The binder covers a largely nonpolar surface on a type III pantothenate kinase from a Gemmatimonadota bacterium, where two helices lie side by side, bordered by loops that bring in polar and acidic groups. The binder is an 80-residue miniprotein that meets this surface with several strands and their connecting loops. All structures here are predicted, and every outcome is computed from those models rather than measured.

Target sequence: MDLVVDIGNSETVFGLVQDEGLEVVDHWRVKTSRDRTTDEYESLLNSMMKTRGVPLDELRKTVVGSVVPAHTPVVVKGLEGLLKQTCVIVNSESSLPITLEVEEPLTVGIDRIVNTLAAKVLYDRDVLVVDFGTATSFDCITADGVFIGGVIAQGLEAGVDWLTHRTAKLPSVELMAPKRVIGKRTEECIQSGIFYSSVDAVDGIVRRIQREWGISDLTVIVTGGYGELVRPHLNTANYFEPFLTLYGLALAGRFIMNGSVTTS

Starting binder sequence: MRIKVKVDDKEVEAEVLFLFTLPNGKLVIFARSLDPEQNALAKSIKVMGEKPEKELKPGDVIVFKSKSYNNKTVTVEVLD

A model of the two together, with the target as the first chain:
């Protein structure tokens, strides 16, 4: 069994992935707290593994991808201290069977890199990955695993946070799908604006990408923490892959380990 | 593990990097070509199709259709 760790700006996600294939048998999320110490991560992981009844010696490897480089060593030290094994670190310099066809490939976030790998493995066609995370990202990925670029847009929660901070008169609203677009209370009006401005922007951006890329039958994959909330309201989405990034990390770890063994 | 991958009249020998079953039951083989002109990691060979009923042994030949090869018939022979 592999432990995979996705260190994001808002959340850190832990996944348990089977040795045979990519089944995510369990996962959990914690807020990414830059104040959390190595000892706290060790205790946190130990508690979570005990609660799930998973013996630590069943973990064959631990794979870490991070978009928070200053915090990565703190997390990794905690994991290695508990597990008594070296973590596999996936970064933009890792030798993976993908191509970053952009002007500054070293600036591409590891989450987009591993999503490219997962999309290549799981789909035999050109795809667009829409990741509803802290930001909403759009990744254009060819069937051959070529990341040709994309879009990074404001995430859904940022819209709620902005209104809450900027207005004393407007109520705080829960991010949810409204039952009607024409609100009958100020709270409902705000919910509609936040929700549908995001959903309609995504559909519009997907259509712009389709025209520019020249693909009329583009496969669109939705992932990320808000993916389940928004996907029923998108006109352009085809698939929902909630564990896409975890699959990508597990695959990346396997490529890195296998690539280093092939020379003897 | 080495394999021979045949599509149409073209054959290539490759070293398997890994082989696994997807959650949907399909078999994936990822391999690196032994041809020096085609062995860049970014050009790795991927074959995906229905999992055979038996475990693979040297000499076994698997035939499936693969979307990576535009739904063409792909033959994989296990060499060792």
């Amino acid at each position: 069994m592999d432990l995979v760790v996705d260190i994001g700006n808002s959340e850190t996600v832990f996944g348990l992935v089977q040795d045979e294939g990519l089944e995510v048998v369990d996962h959990w999320r914690v807020k990414t707290s830059r104040d959390r110490t190595t000892d706290e991560y060790e205790s946190l992981l130990n508690s979570m593994m005990k609660t799930r009844g998973v013996p630590l010696d069943e973990l064959r490897k631990t794979v870490v991808g991070s978009v928070v480089p200053a915090h990565t060593p703190v997390v990794v030290k905690g994991l290695e201290g508990l597990l008594k094994q070296t973590c596999v670190i996936v970064n933009s310099e890792s030798s993976l069977p993908i191509t970053l066809e952009v002007e500054e490939p070293l600036t591409v976030g590891i989450d987009r890199i591993v999503n490219t790998l997962a999309a290549k493995v799981l789909y035999d066609r050109d795809v667009l990955v829409v990741d509803f995370g802290t930001a909403t990202s759009f990744d254009c990925i060819t069937a051959d695993g070529v990341f040709i670029g994309g879009v990074i847009a404001q995430g859904l929660e940022a819209g709620v946070d902005w209104l809450t901070h900027r207005t004393a008169k407007l109520p705080s609203v829960e991010l949810m799908a409204p039952k009607r677009v024409i609100g009958k209370r100020t709270e409902e009006c705000i919910q509609s604006g936040i929700f549908y401005s995001s959903v309609d922007a995504v559909d519009g951006i997907v259509r712009r990408i389709q025209r520019e890329w020249g693909i009329s039958d583009l496969t669109v994959i939705v992932t990320g923490g808000y993916g389940e909330l928004v996907r029923p309201h998108l006109n352009t989405a085809n698939y929902f892959e909630p564990f896409l990034t975890l699959y990508g990390l597990a695959l990346a770890g396997r490529f890195i380990m296998n690539g280093s063994v092939t020379t003897s | 593990m080495r394999i021979k991958v045949k599509v149409d009249d073209k054959e290539v020998e490759a070293e398997v990097l890994f082989l696994f079953t997807l959650p949907n039951g399909k078999l994936v083989i990822f391999a690196r070509s032994l041809d020096p002109e085609q062995n860049a990691l970014a050009k790795s060979i991927k074959v995906m199709g229905e999992k055979p009923e038996k475990e693979l042994k040297p000499g076994d030949v698997i035939v499936f259709k693969s979307k990576s090869y535009n739904n063409k018939t792909v033959t994989v022979e296990v060499l060792d």

At the start, the binder's Leu17, Phe18, Phe20 and Phe30 lie over a patch that includes the target's Leu22, Val121, Leu251 and Phe255. Binder Leu41 rests on the target loop from Ser95 to Pro97, while binder Lys46, Met48, Lys67 and Ser68 gather around target Asp124. Each design is made from the best one so far, the baseline, and compared with it. Substitutions always refer to the binder.

The first design combines Pro23→Val and Lys46→Arg. Pro23, in a loop, rests on target Leu22; Lys46, on strand 4, hydrogen-bonds to the backbone of target Lys120 and Tyr123 and forms a salt bridge with Asp124. The modelled interface deteriorates, and the starting design remains the baseline. No reliable placement emerges for the binder. Arginine keeps the charge but may fit those partners less well, or losing proline may loosen the loop.

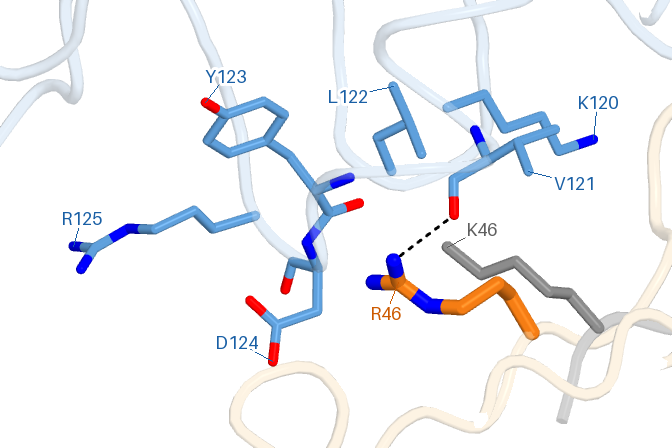
Lys46→Arg near target Lys120, Tyr123 and Asp124, with the old side chain gray, the new one orange and target residues blue. The close-ups each come from a single predicted structure, whose polar contacts are dashed; only those that persist from model to model count as bonds in the text.

Next come Asn39→Asp and Ala42→Met, in one loop. Asn39 has no consistent partner, and Ala42 only grazes target Pro97 to Thr99 and Lys120. The modelled interface improves greatly, making this the baseline. Neither new side chain holds a contact, but the binder shifts. Its Leu17 now lies against target Arg254 and makes a backbone hydrogen bond to it, and its Phe18 trades target Phe255 for Leu22. The effect seems indirect, perhaps through the loop's shape.

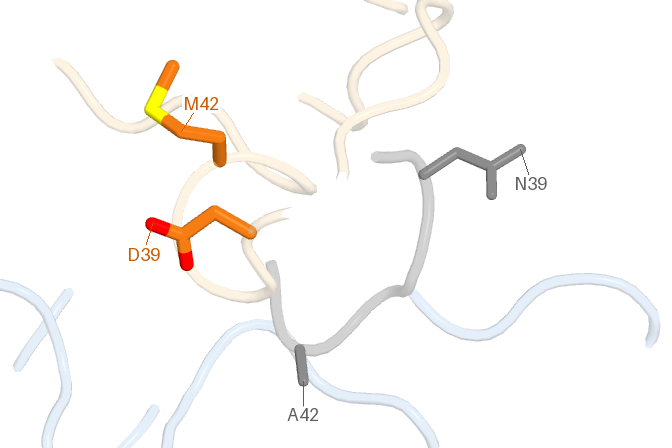
Asn39→Asp and Ala42→Met, with the old binder overlaid on the new pose and no target residue near enough to draw.

Met42→Ala then restores the original alanine, alongside Lys43→Arg. Met42 has no lasting contact, and Lys43 brushes target Ser95 and Phe255. The modelled interface improves, so the baseline now carries Asp39 and Arg43. Arg43 merely skims target Met257, but binder Ala40 settles onto target Leu96 and Phe255, and Leu41 onto Pro97. Better seating of this loop may outweigh the hydrogen bonds lost from binder Ser44 and Lys67. Met42 is evidently dispensable here.

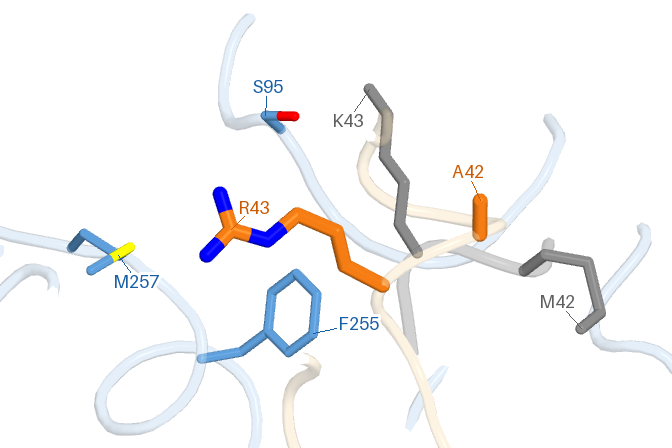
Lys43→Arg and Met42→Ala, with target Ser95, Phe255 and Met257.

Leu17→Gln is paired with Ala40→Arg. Leu17, on strand 2, lies against target Arg254 and Phe255, while Ala40 nestles among Ser95, Leu96 and Phe255. The modelled interface deteriorates sharply, and the binder's position becomes uncertain. Both substitutions bring polar groups up to the same aromatic ring, where they would probably give up water for little in return.

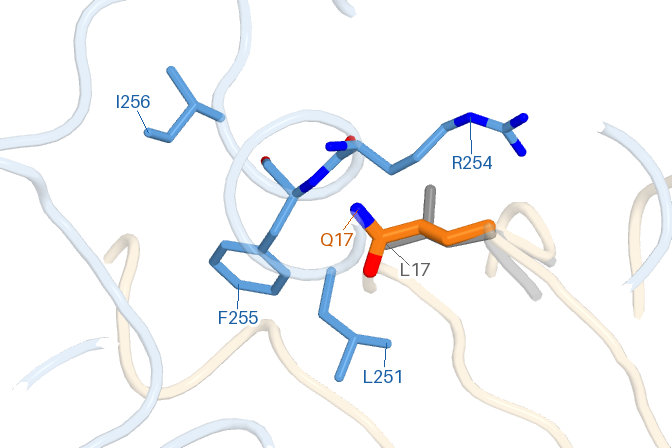
Leu17→Gln overlaid on the baseline pose, beside target Leu251, Arg254 and Phe255.

Another design joins Phe20→Glu to Ala40→Gln. Phe20, also on strand 2, covers target Gly21, Leu22, Val121 and Leu122, and Ala40 sits against target Leu96 and Phe255. Here the modelled interface deteriorates badly. The binder moves, its Glu20 only just reaches the target's Glu20 and Gly21, and Gln40 finds no regular partner. Binder Leu41 also leaves target Pro97 and Ile98. A carboxylate is probably a poor replacement for a ring on this greasy patch, especially near another acid.

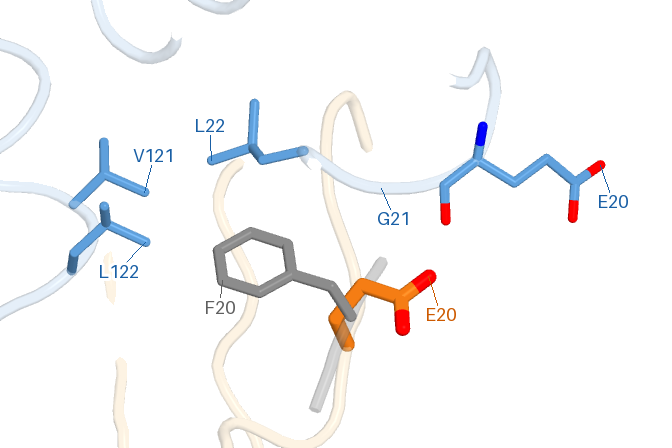
Phe20→Glu with the target's Glu20, Gly21, Leu22, Val121 and Leu122.

Phe30→Tyr and Ala40→Ser each add a hydroxyl. Phe30, on strand 3, contacts target Val121, Leu251 and Phe255, and Ala40 meets Phe255 from the neighboring loop. The result is a steep deterioration of the modelled interface, with no dependable pose. Burying a hydroxyl without a hydrogen-bond partner is costly, which could apply at either position.

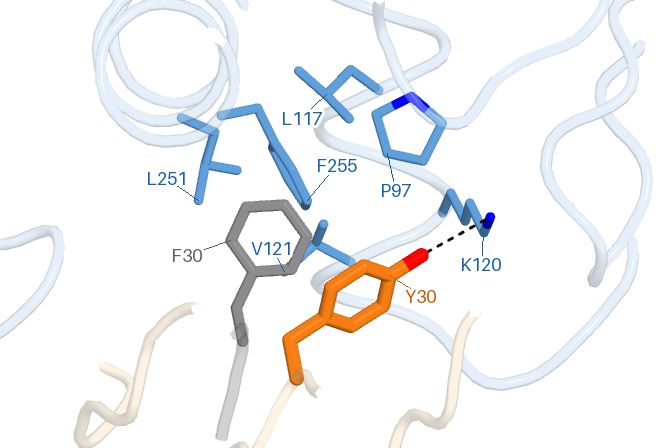
Phe30→Tyr among target Pro97, Val121, Leu251 and Phe255.

Ala40→Ile comes with Ser68→Lys, replacing the methyl group beside target Ser95, Leu96 and Phe255 and a loop serine that hydrogen-bonds to Asp124. The modelled interface deteriorates severely, and the prediction cannot place the binder with confidence. Isoleucine is nonpolar but may be too bulky for the space. Lysine, although opposite in charge to Asp124, may be too long to reproduce serine's bond.

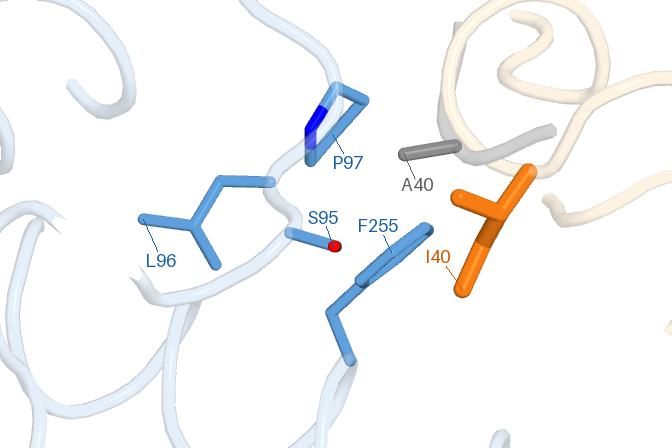
Ala40→Ile next to target Ser95, Leu96, Pro97 and Phe255.

On strand 2, Glu15→Arg accompanies Phe20→Tyr. Glu15 makes no persistent contact, whereas Phe20 spans the patch from target Leu22 to Val121 and Leu122. The modelled interface deteriorates by a wide margin. Arg15 reaches target Asn258, but Tyr20 holds no contact, and binder Phe18 moves from target Ala250 and Arg254 to Val121 and Leu122. As with glutamate, a polar group at position 20 seems unsuited to this patch, though Arg15 may contribute.

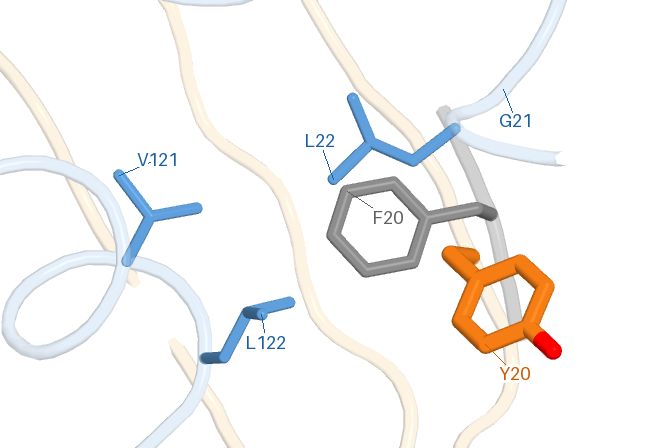
Phe20→Tyr with target Gly21, Leu22, Val121 and Leu122.

Leu17→Lys and Asn24→Asp alter the leucine lying on target Arg254 and Phe255 and a loop residue with no regular partner. A large deterioration of the modelled interface follows, and the binding mode is unresolved. Lysine would bring a positive charge close to Arg254. Like the glutamine design, this suggests that position 17 is better left nonpolar, although neither is tested alone.

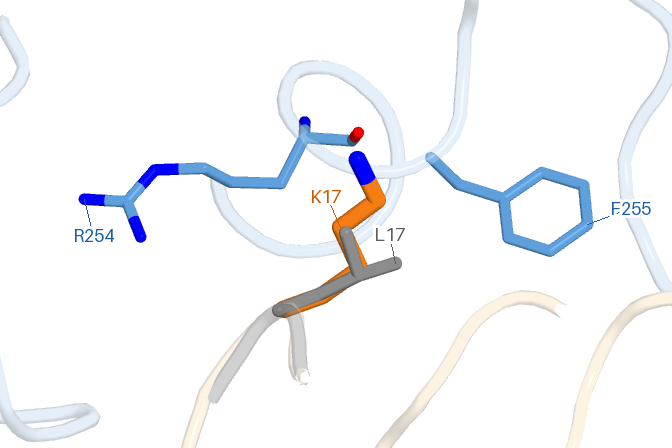
Leu17→Lys overlaid on the baseline pose, near target Arg254 and Phe255.

Leu19→Lys is combined with Lys46→Ile. Leu19, on strand 2, grazes target Glu20 and Gly21. Lys46 hydrogen-bonds to the backbone of target Lys120, lies along Val121 and pairs with Asp124. The modelled interface deteriorates markedly. Neither new residue keeps a contact, and the binder shifts, pulling its Leu17 off target Arg254. Isoleucine can supply neither the hydrogen bond nor the salt bridge, a likely cause. Since the arginine design also loses ground, lysine's geometry may matter along with its charge.

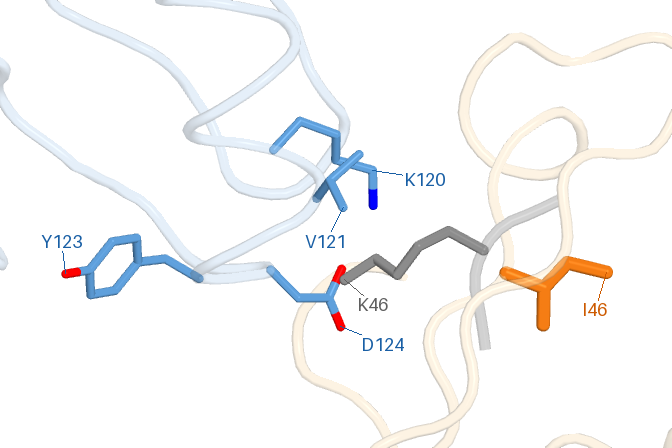
Lys46→Ile beside target Lys120, Val121, Tyr123 and Asp124.

With Glu15→Leu and Ser68→Tyr, one substitution falls on a residue lacking a steady partner and the other on the serine bonded to target Asp124. The modelled interface deteriorates substantially. Leu15 lies against target Asn258, while Tyr68 loses the hydrogen bond and only brushes Lys120 and Asp144. Tyrosine probably carries its hydroxyl too far out, which, with the lysine result, suggests a short side chain suits position 68.

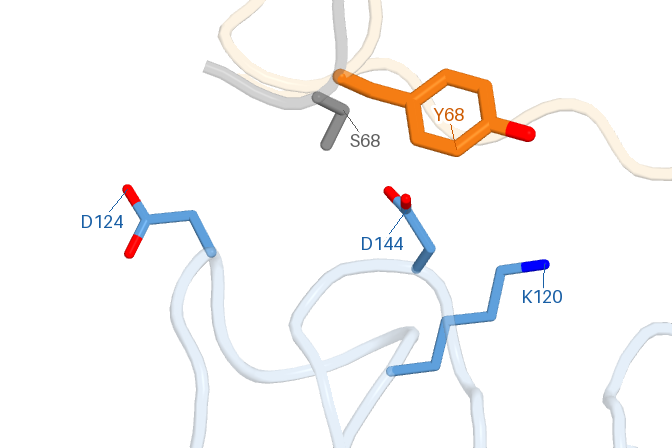
Ser68→Tyr with target Lys120, Asp124 and Asp144.

Phe30→Ile and Glu53→Leu change the ring that sits on target Val121, Leu251 and Phe255 and a loop residue with no consistent contact. The modelled interface deteriorates heavily, leaving no trustworthy pose. Isoleucine is hydrophobic, but its shorter, branched shape may not fill the space as a flat ring does. An indirect effect of Leu53 remains possible.

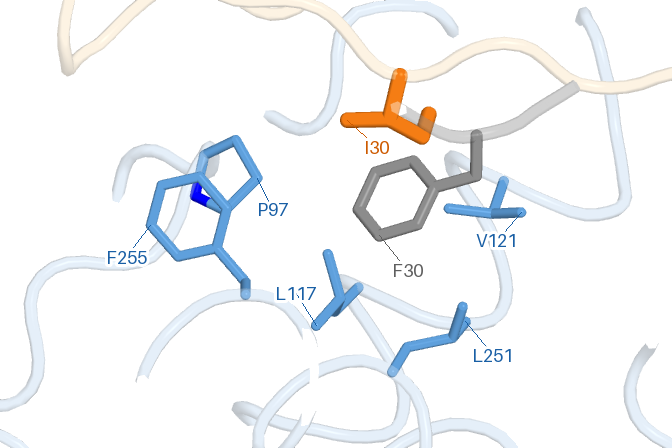
Phe30→Ile among target Leu117, Val121, Leu251 and Phe255.

Phe30→Tyr is then tried with Lys67→Asn. Phe30 occupies its site between the target's helices, and Lys67, in a loop, leans on target Asp124. Again the modelled interface deteriorates sharply, without a settled placement. The tyrosine hydroxyl is a recurring suspect, but asparagine also removes a positive charge beside an acid.

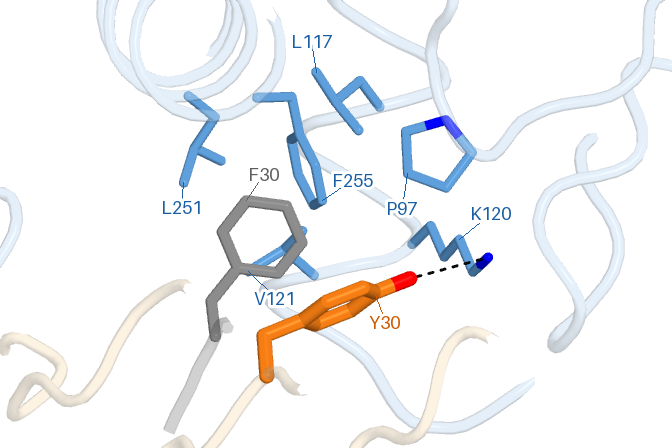
Phe30→Tyr with target Lys120, Val121, Leu251 and Phe255.

Glu15→Gln and Lys67→Arg are both chemically conservative. Glu15 has no stable contact, and Lys67 rests against target Asp124. The modelled interface deteriorates greatly, and the pose is too uncertain to interpret. The baseline contacts do not explain so large an effect. Arginine keeps the charge, so charge at position 67 is not enough to preserve this design.

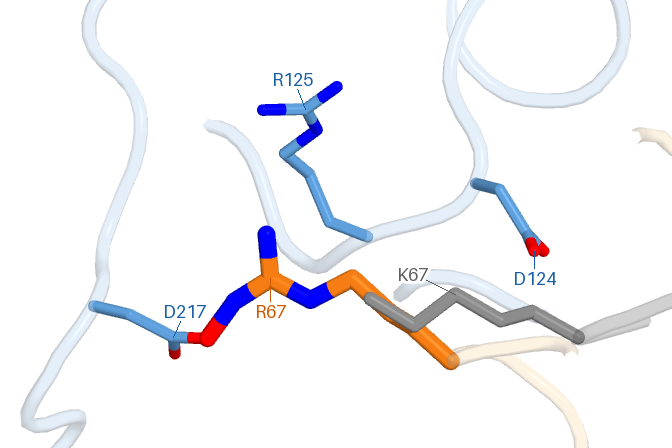
Lys67→Arg near target Asp124, Arg125 and Asp217.

Phe30→Tyr together with Leu41→Gln changes the ring on target Val121, Leu251 and Phe255 and the loop leucine on Pro97 and Ile98. The modelled interface suffers a major deterioration, and no reliable pose is found. Both substitutions make nonpolar contacts more polar. Tyr30 fares badly with three different companions, which strengthens the case against it without isolating it.

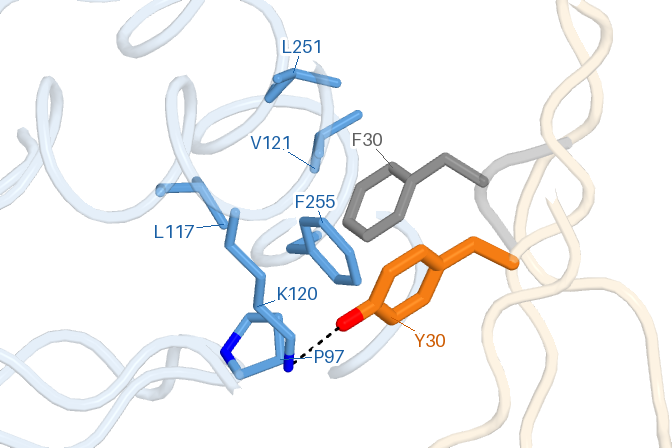
Phe30→Tyr with target Pro97, Leu117, Val121, Leu251 and Phe255.

Glu15→His and Lys67→His put imidazoles in place of the unengaged glutamate and the lysine beside target Asp124. The modelled interface deteriorates steeply, with the binder's placement in doubt. Histidine is shorter than lysine and mostly neutral, so it may suit Asp124 less well. Every design that alters Glu15 also loses ground, however, so that residue may have a role its contacts do not reveal.

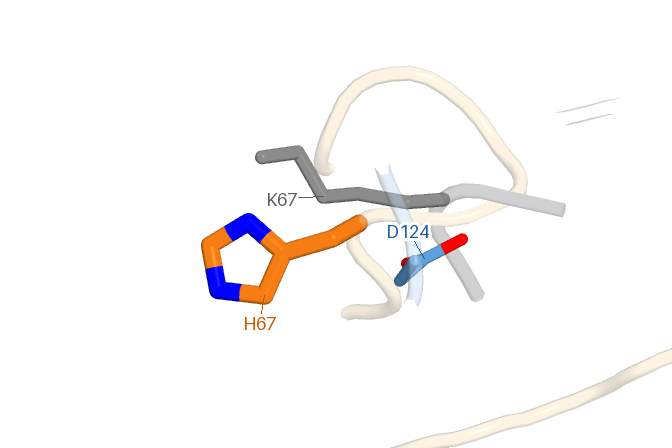
Lys67→His beside target Asp124.

The best design overall is the third, which differs from the start by Asn39→Asp and Lys43→Arg. Its modelled interface is greatly improved and confidently predicted, though neither substitution is tested alone.

Final binder sequence: MRIKVKVDDKEVEAEVLFLFTLPNGKLVIFARSLDPEQDALARSIKVMGEKPEKELKPGDVIVFKSKSYNNKTVTVEVLD

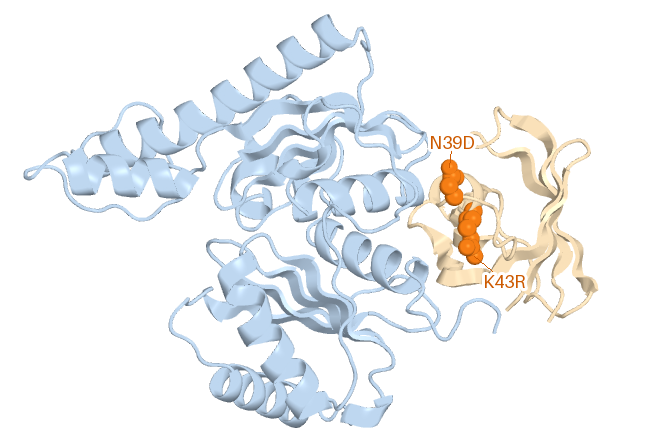
The whole final complex, with the target pale blue, the binder pale orange and side chains that differ from the start as orange spheres.

For this target, the predictions favor a nonpolar center: binder Leu17 on target Arg254 and Phe255, Phe18 on Leu22, Ala250 and Leu251, Phe20 on Leu22, Val121 and Leu122, and Phe30 on Val121, Leu251 and Phe255. In the adjoining binder loop they favor a small, nonpolar Ala40 against target Leu96 and Phe255 and Leu41 on Pro97 and Ile98, with Asp39 and Arg43 apparently helping indirectly.

At the rim, the favored arrangement surrounds target Asp124 with a salt bridge from binder Lys46, a short hydrogen-bonding Ser68, and contacts from Lys67 and Met48. Binder Arg32, never varied, hydrogen-bonds to the backbone of target Arg254 and Phe255.

Because the substitutions come in pairs, the advice for any single position is an inference. The models argue against polar or charged groups at binder positions 17, 20, 30 and 41, even a tyrosine hydroxyl on the rings, and against swapping Phe30 for a branched aliphatic residue. They also discourage bulk or polarity at 40, long side chains at 68, and replacing Glu15 or the lysines at 46 and 67, even conservatively.